The target is a DUF736 domain-containing protein from Alphaproteobacteria.

Target sequence: MANLGDFTRTETGFTGPFEGLGIEGPLTFVPAKPSEAENAPTYRILLGDKNGRDIGAGWSHVGEKAGEFVSIEVYSPLFGWLRANLFRDSDDDDTAWSLHTNDQRTKRAEGADN

Starting antibody Fv, with VH and VL each numbered sequentially: VH: QVQLVQSGAEVKKPGSSVKVSCKASGGTFGNSEVSWVRQAPGQGLEWMGWIEPIYGVTNYAQKFQGRVIITADESSNTAYMELNSLKSEDTAVYYCAKEQEIEVEGGFTQATSALDIWGQGTMVTVSS VL: DIVLTQTPLSLPVSLGDQASISCRSSQSLLDSFGRNNLHWYLQKPGQSPKLLIYKVSDRFSGVPDRFSGSGSGTDFTLKISRVEAEDLGVYFCSQGSEYTPHTFGAGTKLELK

Predicted structure:
């Protein structure tokens, strides 16, 4: 069970259900407009399908140790701008992802031998 | 509420390395990035990179890519910045800094997006 | 690469004066949601930087209301309505977020005439 929502990688982005904080999904991540700006997002986050309302952005980060993760910001009509991280559920499957923040699941990448 | 406490001043020779520690006190780092920022004497602030301390993902400023290694030990609530191949121009105060995250409902957080918690700084002197 | 240019680099004042510090970005900081991640810090001699203003105009906790920030896109201003002795030091503007690189302006030294 994911704490914030289970997401699936698509050819160009991500999709997943989402519910809470005045946001009722699904969410669809699509590529942002190409930009050379250092602070430009990688993704736009749409509420609904690919024609949905733009409610946020995502930034892809690739580390040598952990591989890719995506940091996000989404607008809540109740609380304003909120943030979370989108992480792969396991190293073996690039299609299954989950949203994450101050979460007891910090040990997912280490849990293979425990 | 969280305080960042850094290791003490160091004097190093050119060509050596330094490893500065940054310990979270009165709490944990949480899920937010820990940045390293340096300041040469009489100069401005220079961002070196960050680490997300739970998943170990790093982002380095281009200037420092290949010379800086930022790590974290979640069990000790400590982040580290190691700078290799030191030169006299690396003489600076090195800061760790982070934003404080406030959890709202559903596990989401809010933040300033700025660096609102700073360590006390660590003077590293590279003397030839 | 985003470059922040502060003016002036030195700002001599008398206590009680109004002070104004400019920060200009080489690229627009305005996102598609009308936000700018532009922040202001004060550093006193021998101390770490302290956050004053985040996201252009939001005062950080404990910051007196004599500090105000304004601007959008490429042009930003920090104002101090009545300078007190504790306000002396070097002011930095900065851009960035927890998920993007940070950059800093070169600083503006607020000092007594």
């Amino acid at each position: 069970m994911a704490n914030l929502g289970d997401f699936t990688r698509t050819e160009t982005g991500f999709t997943g259900p989402f519910e809470g904080l005045g946001i009722e999904g699904p969410l669809t991540f699509v590529p942002a407009k190409p930009s050379e700006a250092e602070n430009a997002p990688t993704y736009r986050i749409l509420l609904g399908d690919k024609n949905g309302r733009d409610i946020g952005a995502g930034w892809s980060h690739v580390g040598e140790k952990a591989g890719e993760f995506v940091s996000i910001e989404v607008y809540s009509p109740l609380f304003g701008w909120l943030r979370a991280n989108l992480f792969r559920d396991s190293d073996d499957d690039d299609t299954a992802w989950s949203l994450h923040t101050n979460d007891q699941r910090t040990k997912r990448a280490e849990g293979a031998d425990n | 509420q969280v305080q960042l406490v850094q290791s003490g001043a160091e004097v190093k020779k050119p060509g050596s390395s330094v490893k500065v520690s940054c310990k979270a006190s009165g709490g944990t780092f949480g899920n937010s990035e820990v940045s390293w920022v340096r300041q040469a004497p009489g100069q401005g602030l220079e961002w070196m990179g960050w680490i997300e301390p739970i998943y170990g993902v790093t982002n380095y400023a281009q200037k420092f890519q290949g010379r800086v290694i930022i790590t974290a030990d979640e069990s000790s609530n400590t982040a580290y910045m190691e700078l290799n191949s030191l030169k006299s121009e690396d003489t600076a105060v090195y800061y760790c800094a982070k934003e404080q995250e406030i959890e709202v409902e559903g596990g989401f957080t809010q933040a300033t997006s700025a660096l609102d918690i700073w360590g006390q700084g660590t003077m590293v002197t590279v003397s030839s | 690469d985003i470059v922040l240019t502060q003016t002036p680099l030195s700002l001599p004042v008398s206590l009680g004066d109004q002070a104004s510090i400019s920060c200009r970005s080489s690229q627009s900081l305005l996102d598609s949601f009308g936000r700018n991640n532009l922040h202001w810090y004060l550093q006193k001699p021998g101390q770490s930087p302290k956050l004053l203003i985040y996201k252009v105009s939001d005062r950080f906790s404990g910051v007196p209301d004599r500090f105000s920030g304004s601007g959008s896109g490429t042009d930003f201003t920090l104002k101090i309505s009545r300078v007190e002795a504790e306000d002396l030091g070097v002011y930095f503007c900065s851009q960035g977020s927890e998920y993007t690189p940070h950059t800093f302006g070169a600083g503006t030294k607020l000092e007594l005439k």

All structures and binding changes described here were predicted by computation, and none was observed in an experiment.

## Mutant 1: VH E101Q + E105P

Both edits fell in CDR-H3. VH E101 had packed against target R83 and formed a salt bridge with it, while VH E105 had rested on target L21.

Computed binding went down, and the starting design was kept. The mutant could not be placed on the target with confidence, so its contacts were unknown. Glutamine lacks the charge needed for a salt bridge, which may have mattered, but the effects of the two edits could not be separated.

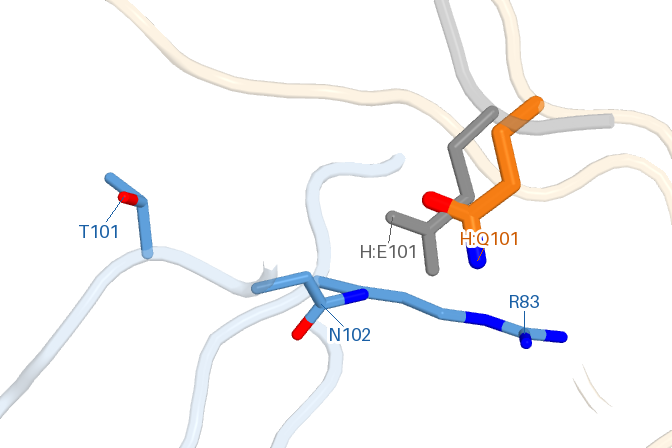
VH E101Q near target R83, T101 and N102, with the old side chain in gray, the new one in orange and target residues in blue. The close-ups each come from a single predicted structure, whose polar contacts are dashed; only those that persist from model to model count as bonds in the text.

## Mutant 2: VH E105P + G106L + F108L + VL S97F

In CDR-H3, VH E105 had lain against target L21, VH G106 had only grazed target L4, and VH F108 had packed among target L4, F18, L21, L82 and A84. VL S97, in CDR-L3, had no lasting contact.

Computed binding went up, and all four edits were carried forward. VH P105 packed on target L21 and F79, VH L106 on target G20 and L21, and VH L108 on target L4, F18, L21 and T101. VL F97 reached target N39 and W59, and VL Y99 gained contacts with target H61, F69 and N85. Although the backbone hydrogen bond from VH G107 to target T101 was lost, a more nonpolar loop tip probably suited this hydrophobic patch. No single edit could be credited.

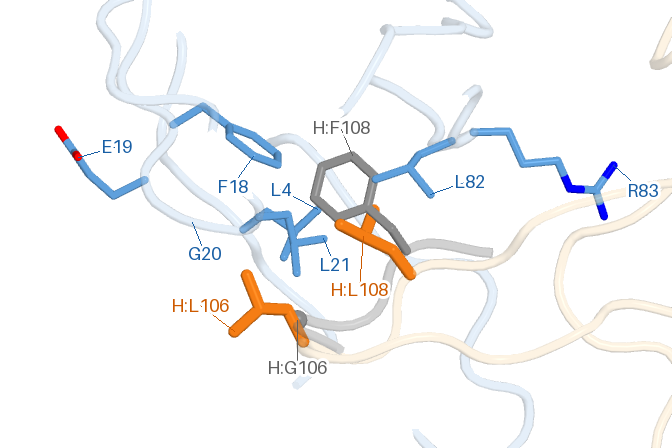
VH F108L and G106L beside target L4, F18, E19, G20, L21, L82 and R83.

## Mutant 3: VL F97L

This edit exchanged an aromatic side chain for a smaller aliphatic one. VL F97 had packed on target N39 and W59.

Computed binding held steady, and the edit was not kept. VL L97 retained the contact with target N39 but not W59, while VL K55 gained a salt bridge to target E73. Either the ring contributed little or the new salt bridge offset its loss.

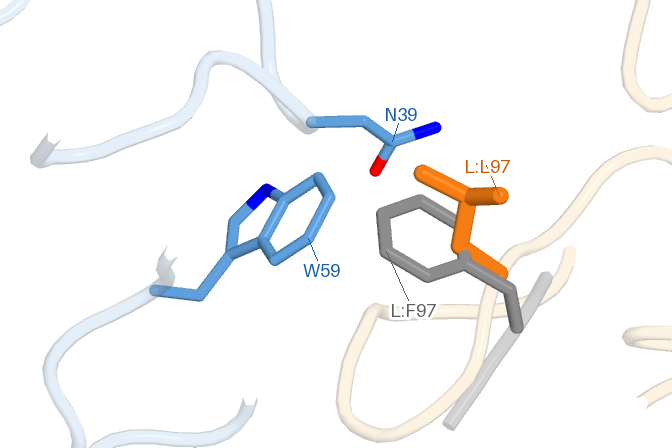
VL F97L with target N39 and W59.

## Mutant 4: VL Y99W + T100R

In CDR-L3, VL Y99 had packed on target H61, F69 and S71, with a backbone hydrogen bond to H61 and another hydrogen bond to target N85. VL T100 had touched target N39.

The pair sent computed binding down and was discarded. VL W99 stayed on target H61 and hydrogen-bonded to S71, but lost F69 and both earlier hydrogen bonds. VL R100 remained against target N39 and bonded to the backbone of target E38. Tryptophan may have fitted the tyrosine's site poorly, though the arginine could have shared the blame.

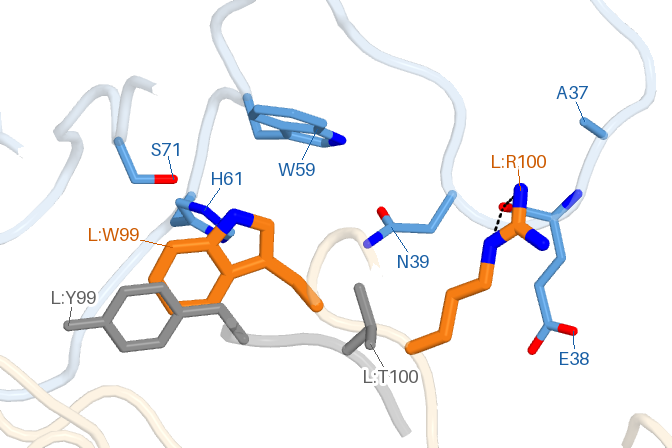
VL Y99W and T100R near target A37, E38, N39, W59, H61 and S71, with the old binder superimposed on the new pose.

## Mutant 5: VH Q110S

VH Q110, in CDR-H3, had formed a hydrogen bond to the backbone of target F79.

There was no real change in computed binding, so glutamine stayed. The shorter serine only brushed target F79, W81 and L82. Other contacts came and went, including a new backbone hydrogen bond between VH Y55 and target K65. The glutamine's bond was apparently dispensable, or was compensated elsewhere.

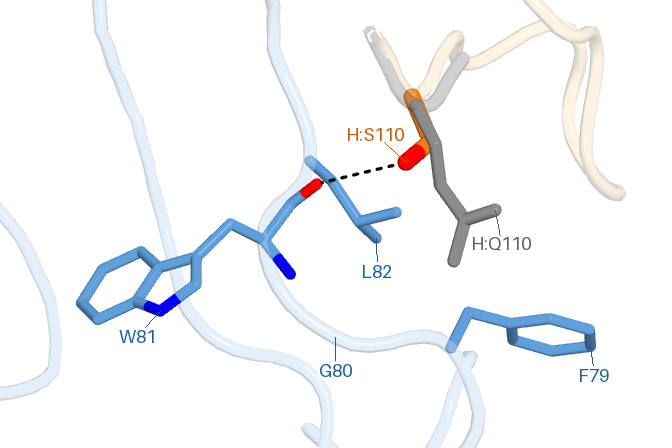
VH Q110S alongside target F79, G80, W81 and L82.

## Mutant 6: VH E103V

This edit replaced an acidic CDR-H3 residue with a small hydrophobic one. VH E103 had made no consistent contact with the target.

Computed binding went up, making this the best design so far. VH V103 itself made only glancing contact with target D103. Elsewhere, VH N31 and I54 gained packing on target M1, and CDR-L1 lost its contacts with target R44. The valine's own contact hardly explained the gain, but removing a negative charge near an aspartate may have eased repulsion.

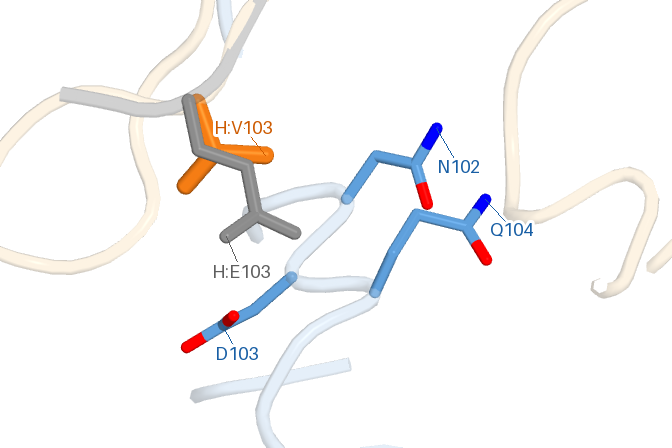
VH E103V near target N102, D103 and Q104.

## Mutant 7: VH A111I

VH A111, in CDR-H3, had made only slight contact with target R83. Isoleucine offered a larger, branched side chain.

With this edit computed binding went down, and alanine was retained. Yet VH I111 packed on target E73, W81, L82 and R83 and formed a backbone-to-backbone hydrogen bond with W81. The cost may have lain elsewhere: VL E98 came close to the similarly charged target E73, VH N31 lost target M1 and N85, and VH E52 lost target F69. Better local packing did not ensure a better interface.

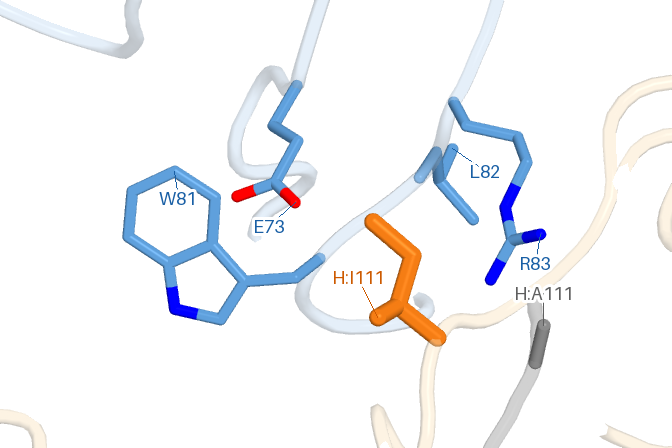
VH A111I against target E73, W81, L82 and R83.

## Mutant 8: VH E101Q

In the best design so far, VH E101 was hydrogen-bonded to target N102. Glutamine preserved its size and removed its charge.

Computed binding went down, and the edit was dropped. The pose shifted, leaving VH Q101 just within reach of target N102 and Q104, while VH N31 lost its contacts with target M1, N85 and T101. The glutamate's hydrogen bond may have helped to hold this particular pose.

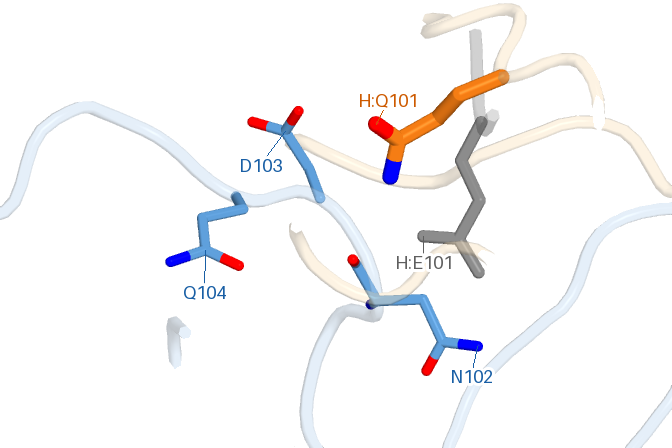
VH E101Q near target N102, D103 and Q104.

## Mutant 9: VH E33Y + A111I

VH E33, in CDR-H1, had no persistent contact with the target, and VH A111 had only skimmed target R83.

Together the edits took computed binding up, and both were carried forward. In a shifted pose, VH Y33 packed on target R83, while VH I111 made the same contacts as in mutant 7. VH N31 traded its earlier partners for target D103, and VH N59 hydrogen-bonded to target N39.

Since isoleucine alone had been unfavorable in the same background, adding tyrosine made the difference, perhaps because an aromatic ring can lie favorably against arginine. Tyrosine was not tested alone, so whether it needed the isoleucine remained open.

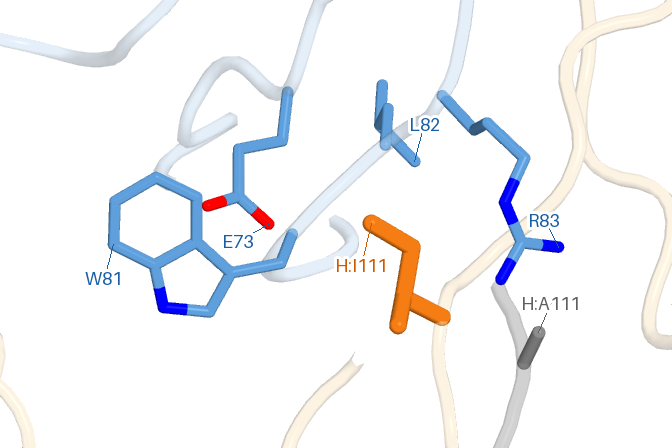
VH A111I with target E73, W81, L82 and R83.

## Mutant 10: VH E101T

In the pose of the best design so far, VH E101 no longer had a stable partner on the target.

Computed binding stayed about level, and glutamate was kept. Threonine found no partner either, and VH N31 lost its contacts with target D103. The contrast with mutant 8 suggested that this position mattered less once it had disengaged, although the replacement residues also differed.

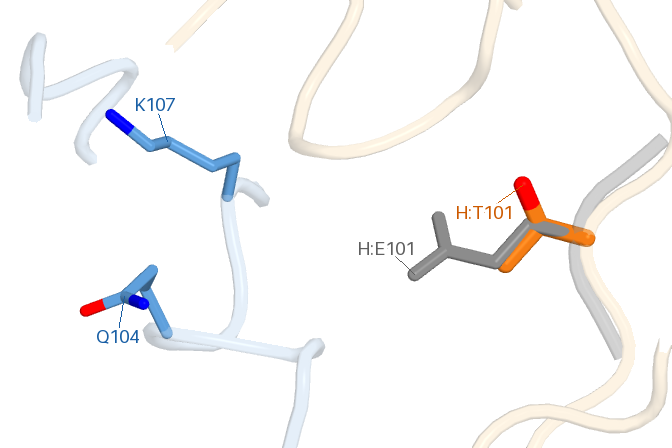
VH E101T near target Q104 and K107.

## Mutant 11: VH L108F + Q110P + VL S32A + E98F

VH L108 had packed on target L4, F18 and L82, and VH Q110 had bonded to the backbone of target F79. VL S32, in CDR-L1, had grazed target W81. VL E98, in CDR-L3, had formed a salt bridge with target R83 while sitting near the acidic target E73.

Computed binding went down sharply, and all four edits were rejected. No reliable pose emerged. Phenylalanine at VL 98 could not supply the salt bridge, and proline at VH 110 might have distorted the stretch that paired with the target's strand. Both were plausible causes, but neither was isolated.

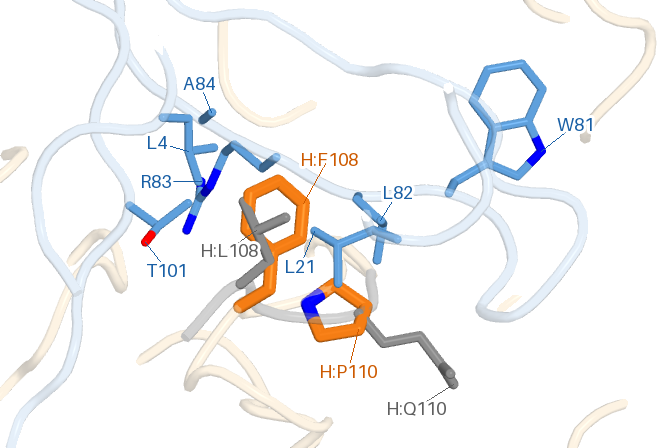
VH L108F and Q110P near target L4, L21, W81, L82, R83, A84 and T101.

## Mutant 12: VH I111F + VL Y99Q

VH I111 had packed on target E73, W81, L82 and R83, with a backbone hydrogen bond to W81. VL Y99 had packed on target N39 and W59 and hydrogen-bonded to target H61 and S71.

Here computed binding went down by a large margin, and neither edit survived. VH F111 kept the backbone bond but packed only on target E73 and R83. VL Q99 retained target W59 and S71 while losing N39 and H61. The salt bridge from VL E98 to target R83 also disappeared, as did the packing of VH L108 on target L82. The edits probably loosened neighboring parts of the interface, in unknown proportions.

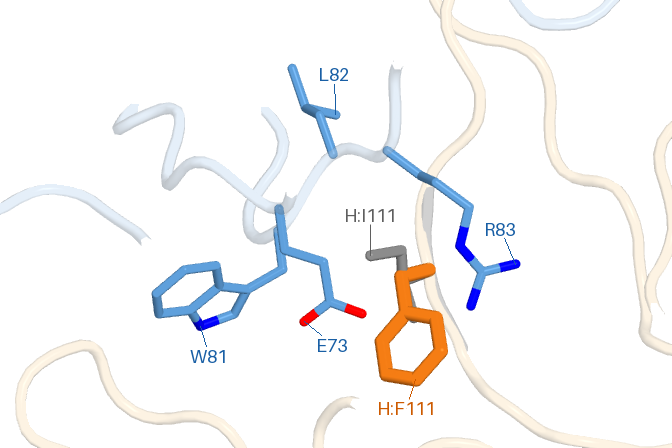
VH I111F beside target E73, W81, L82 and R83.

## Mutant 13: VL Y99N

This single edit put a short amide in place of VL Y99, which had packed on target N39 and W59 and bonded to target H61 and S71.

Computed binding went down, so tyrosine remained. VL N99 touched only target W59 and made neither hydrogen bond. The site seemed to favor tyrosine's combination of reach, flat ring and hydroxyl, consistent with the declines in the mutants carrying tryptophan or glutamine there.

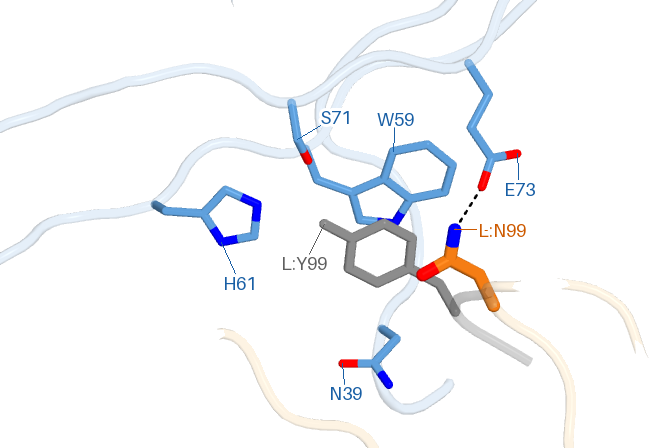
VL Y99N among target N39, W59, H61, S71 and E73.

## Mutant 14: VH G30A + L108A

VH G30, in CDR-H1, had no regular contact with the target. VH L108 had packed on target L4, F18 and L82.

Computed binding was essentially unchanged, and the edits were not adopted. VH A30 made no steady contact, and VH A108 only brushed target L21 and T101. However, VH L106 now packed on target L4, so a neighbor may have partly covered for the missing leucine.

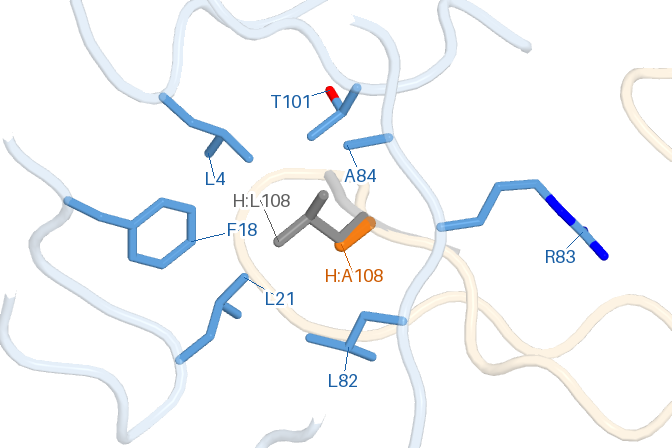
VH L108A near target L4, F18, L21, L82, R83, A84 and T101.

## Mutant 15: VL F97K + E98D

VL F97 had by now come to pack on target E73 and W81. VL E98 had formed a salt bridge with target R83, close to the like charge of target E73.

The pair moved computed binding neither clearly up nor down, and was not kept. VL K97 made no lasting contact, whereas VL D98 preserved both the salt bridge and the proximity to target E73. Charge at VL 98 seemed more important than length, and the ring at VL 97 again appeared optional.

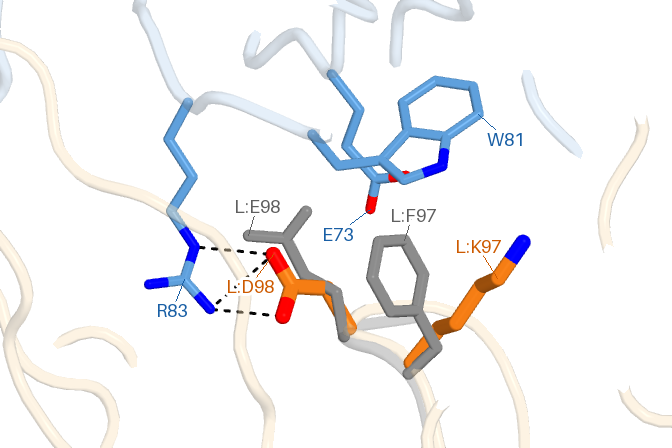
VL E98D and F97K near target E73, W81 and R83.

## What the predictions favored

The best design overall was mutant 9, which carried VH E33Y + E103V + E105P + G106L + F108L + A111I + VL S97F. Its computed binding was far above that of the starting design, with moderate confidence in the modelled interface.

Final sequence: VH: QVQLVQSGAEVKKPGSSVKVSCKASGGTFGNSYVSWVRQAPGQGLEWMGWIEPIYGVTNYAQKFQGRVIITADESSNTAYMELNSLKSEDTAVYYCAKEQEIVVPLGLTQITSALDIWGQGTMVTVSS VL: DIVLTQTPLSLPVSLGDQASISCRSSQSLLDSFGRNNLHWYLQKPGQSPKLLIYKVSDRFSGVPDRFSGSGSGTDFTLKISRVEAEDLGVYFCSQGFEYTPHTFGAGTKLELK

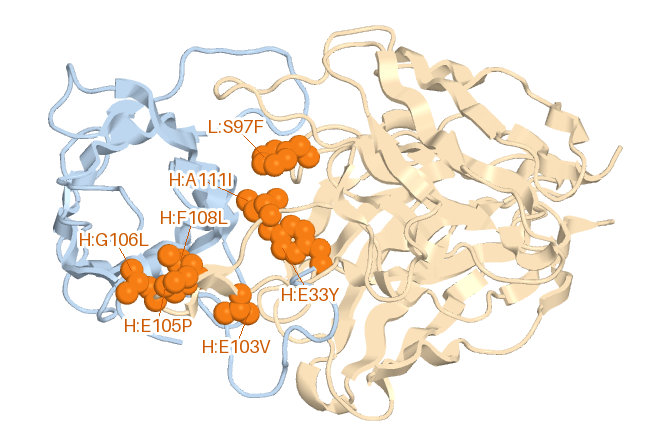
The final complex, with the target in pale blue, the binder in pale orange and the side chains that differ from the start as orange spheres.

The predictions favored a binder organized around the target strand from W81 to R83. VH T109 and I111 paired with its backbone, while target R83 met an aromatic ring at VH 33 and acidic side chains at VH 99 and VL 98. Isoleucine at VH 111 packed well there, but belonged to an improved design only alongside VH Y33.

The target's hydrophobic patch of L4, F18, L21, F79 and L82 suited nonpolar residues at VH 104 to 106 and 108, though VH 108 did not have to be large. Near target D103, valine was preferred to glutamate at VH 103. Around target W59, H61 and S71, tyrosine was the best residue tried at VL 99. VL 97 tolerated other side chains, as did VH 110 with serine and, in the final pose, VH 101 with threonine.

The clearest thing to avoid was replacing VL Y99. The predictions also cautioned against proline at VH 110, phenylalanine at VH 111 and loss of the charge at VL 98, although these were tested only in combination with other edits.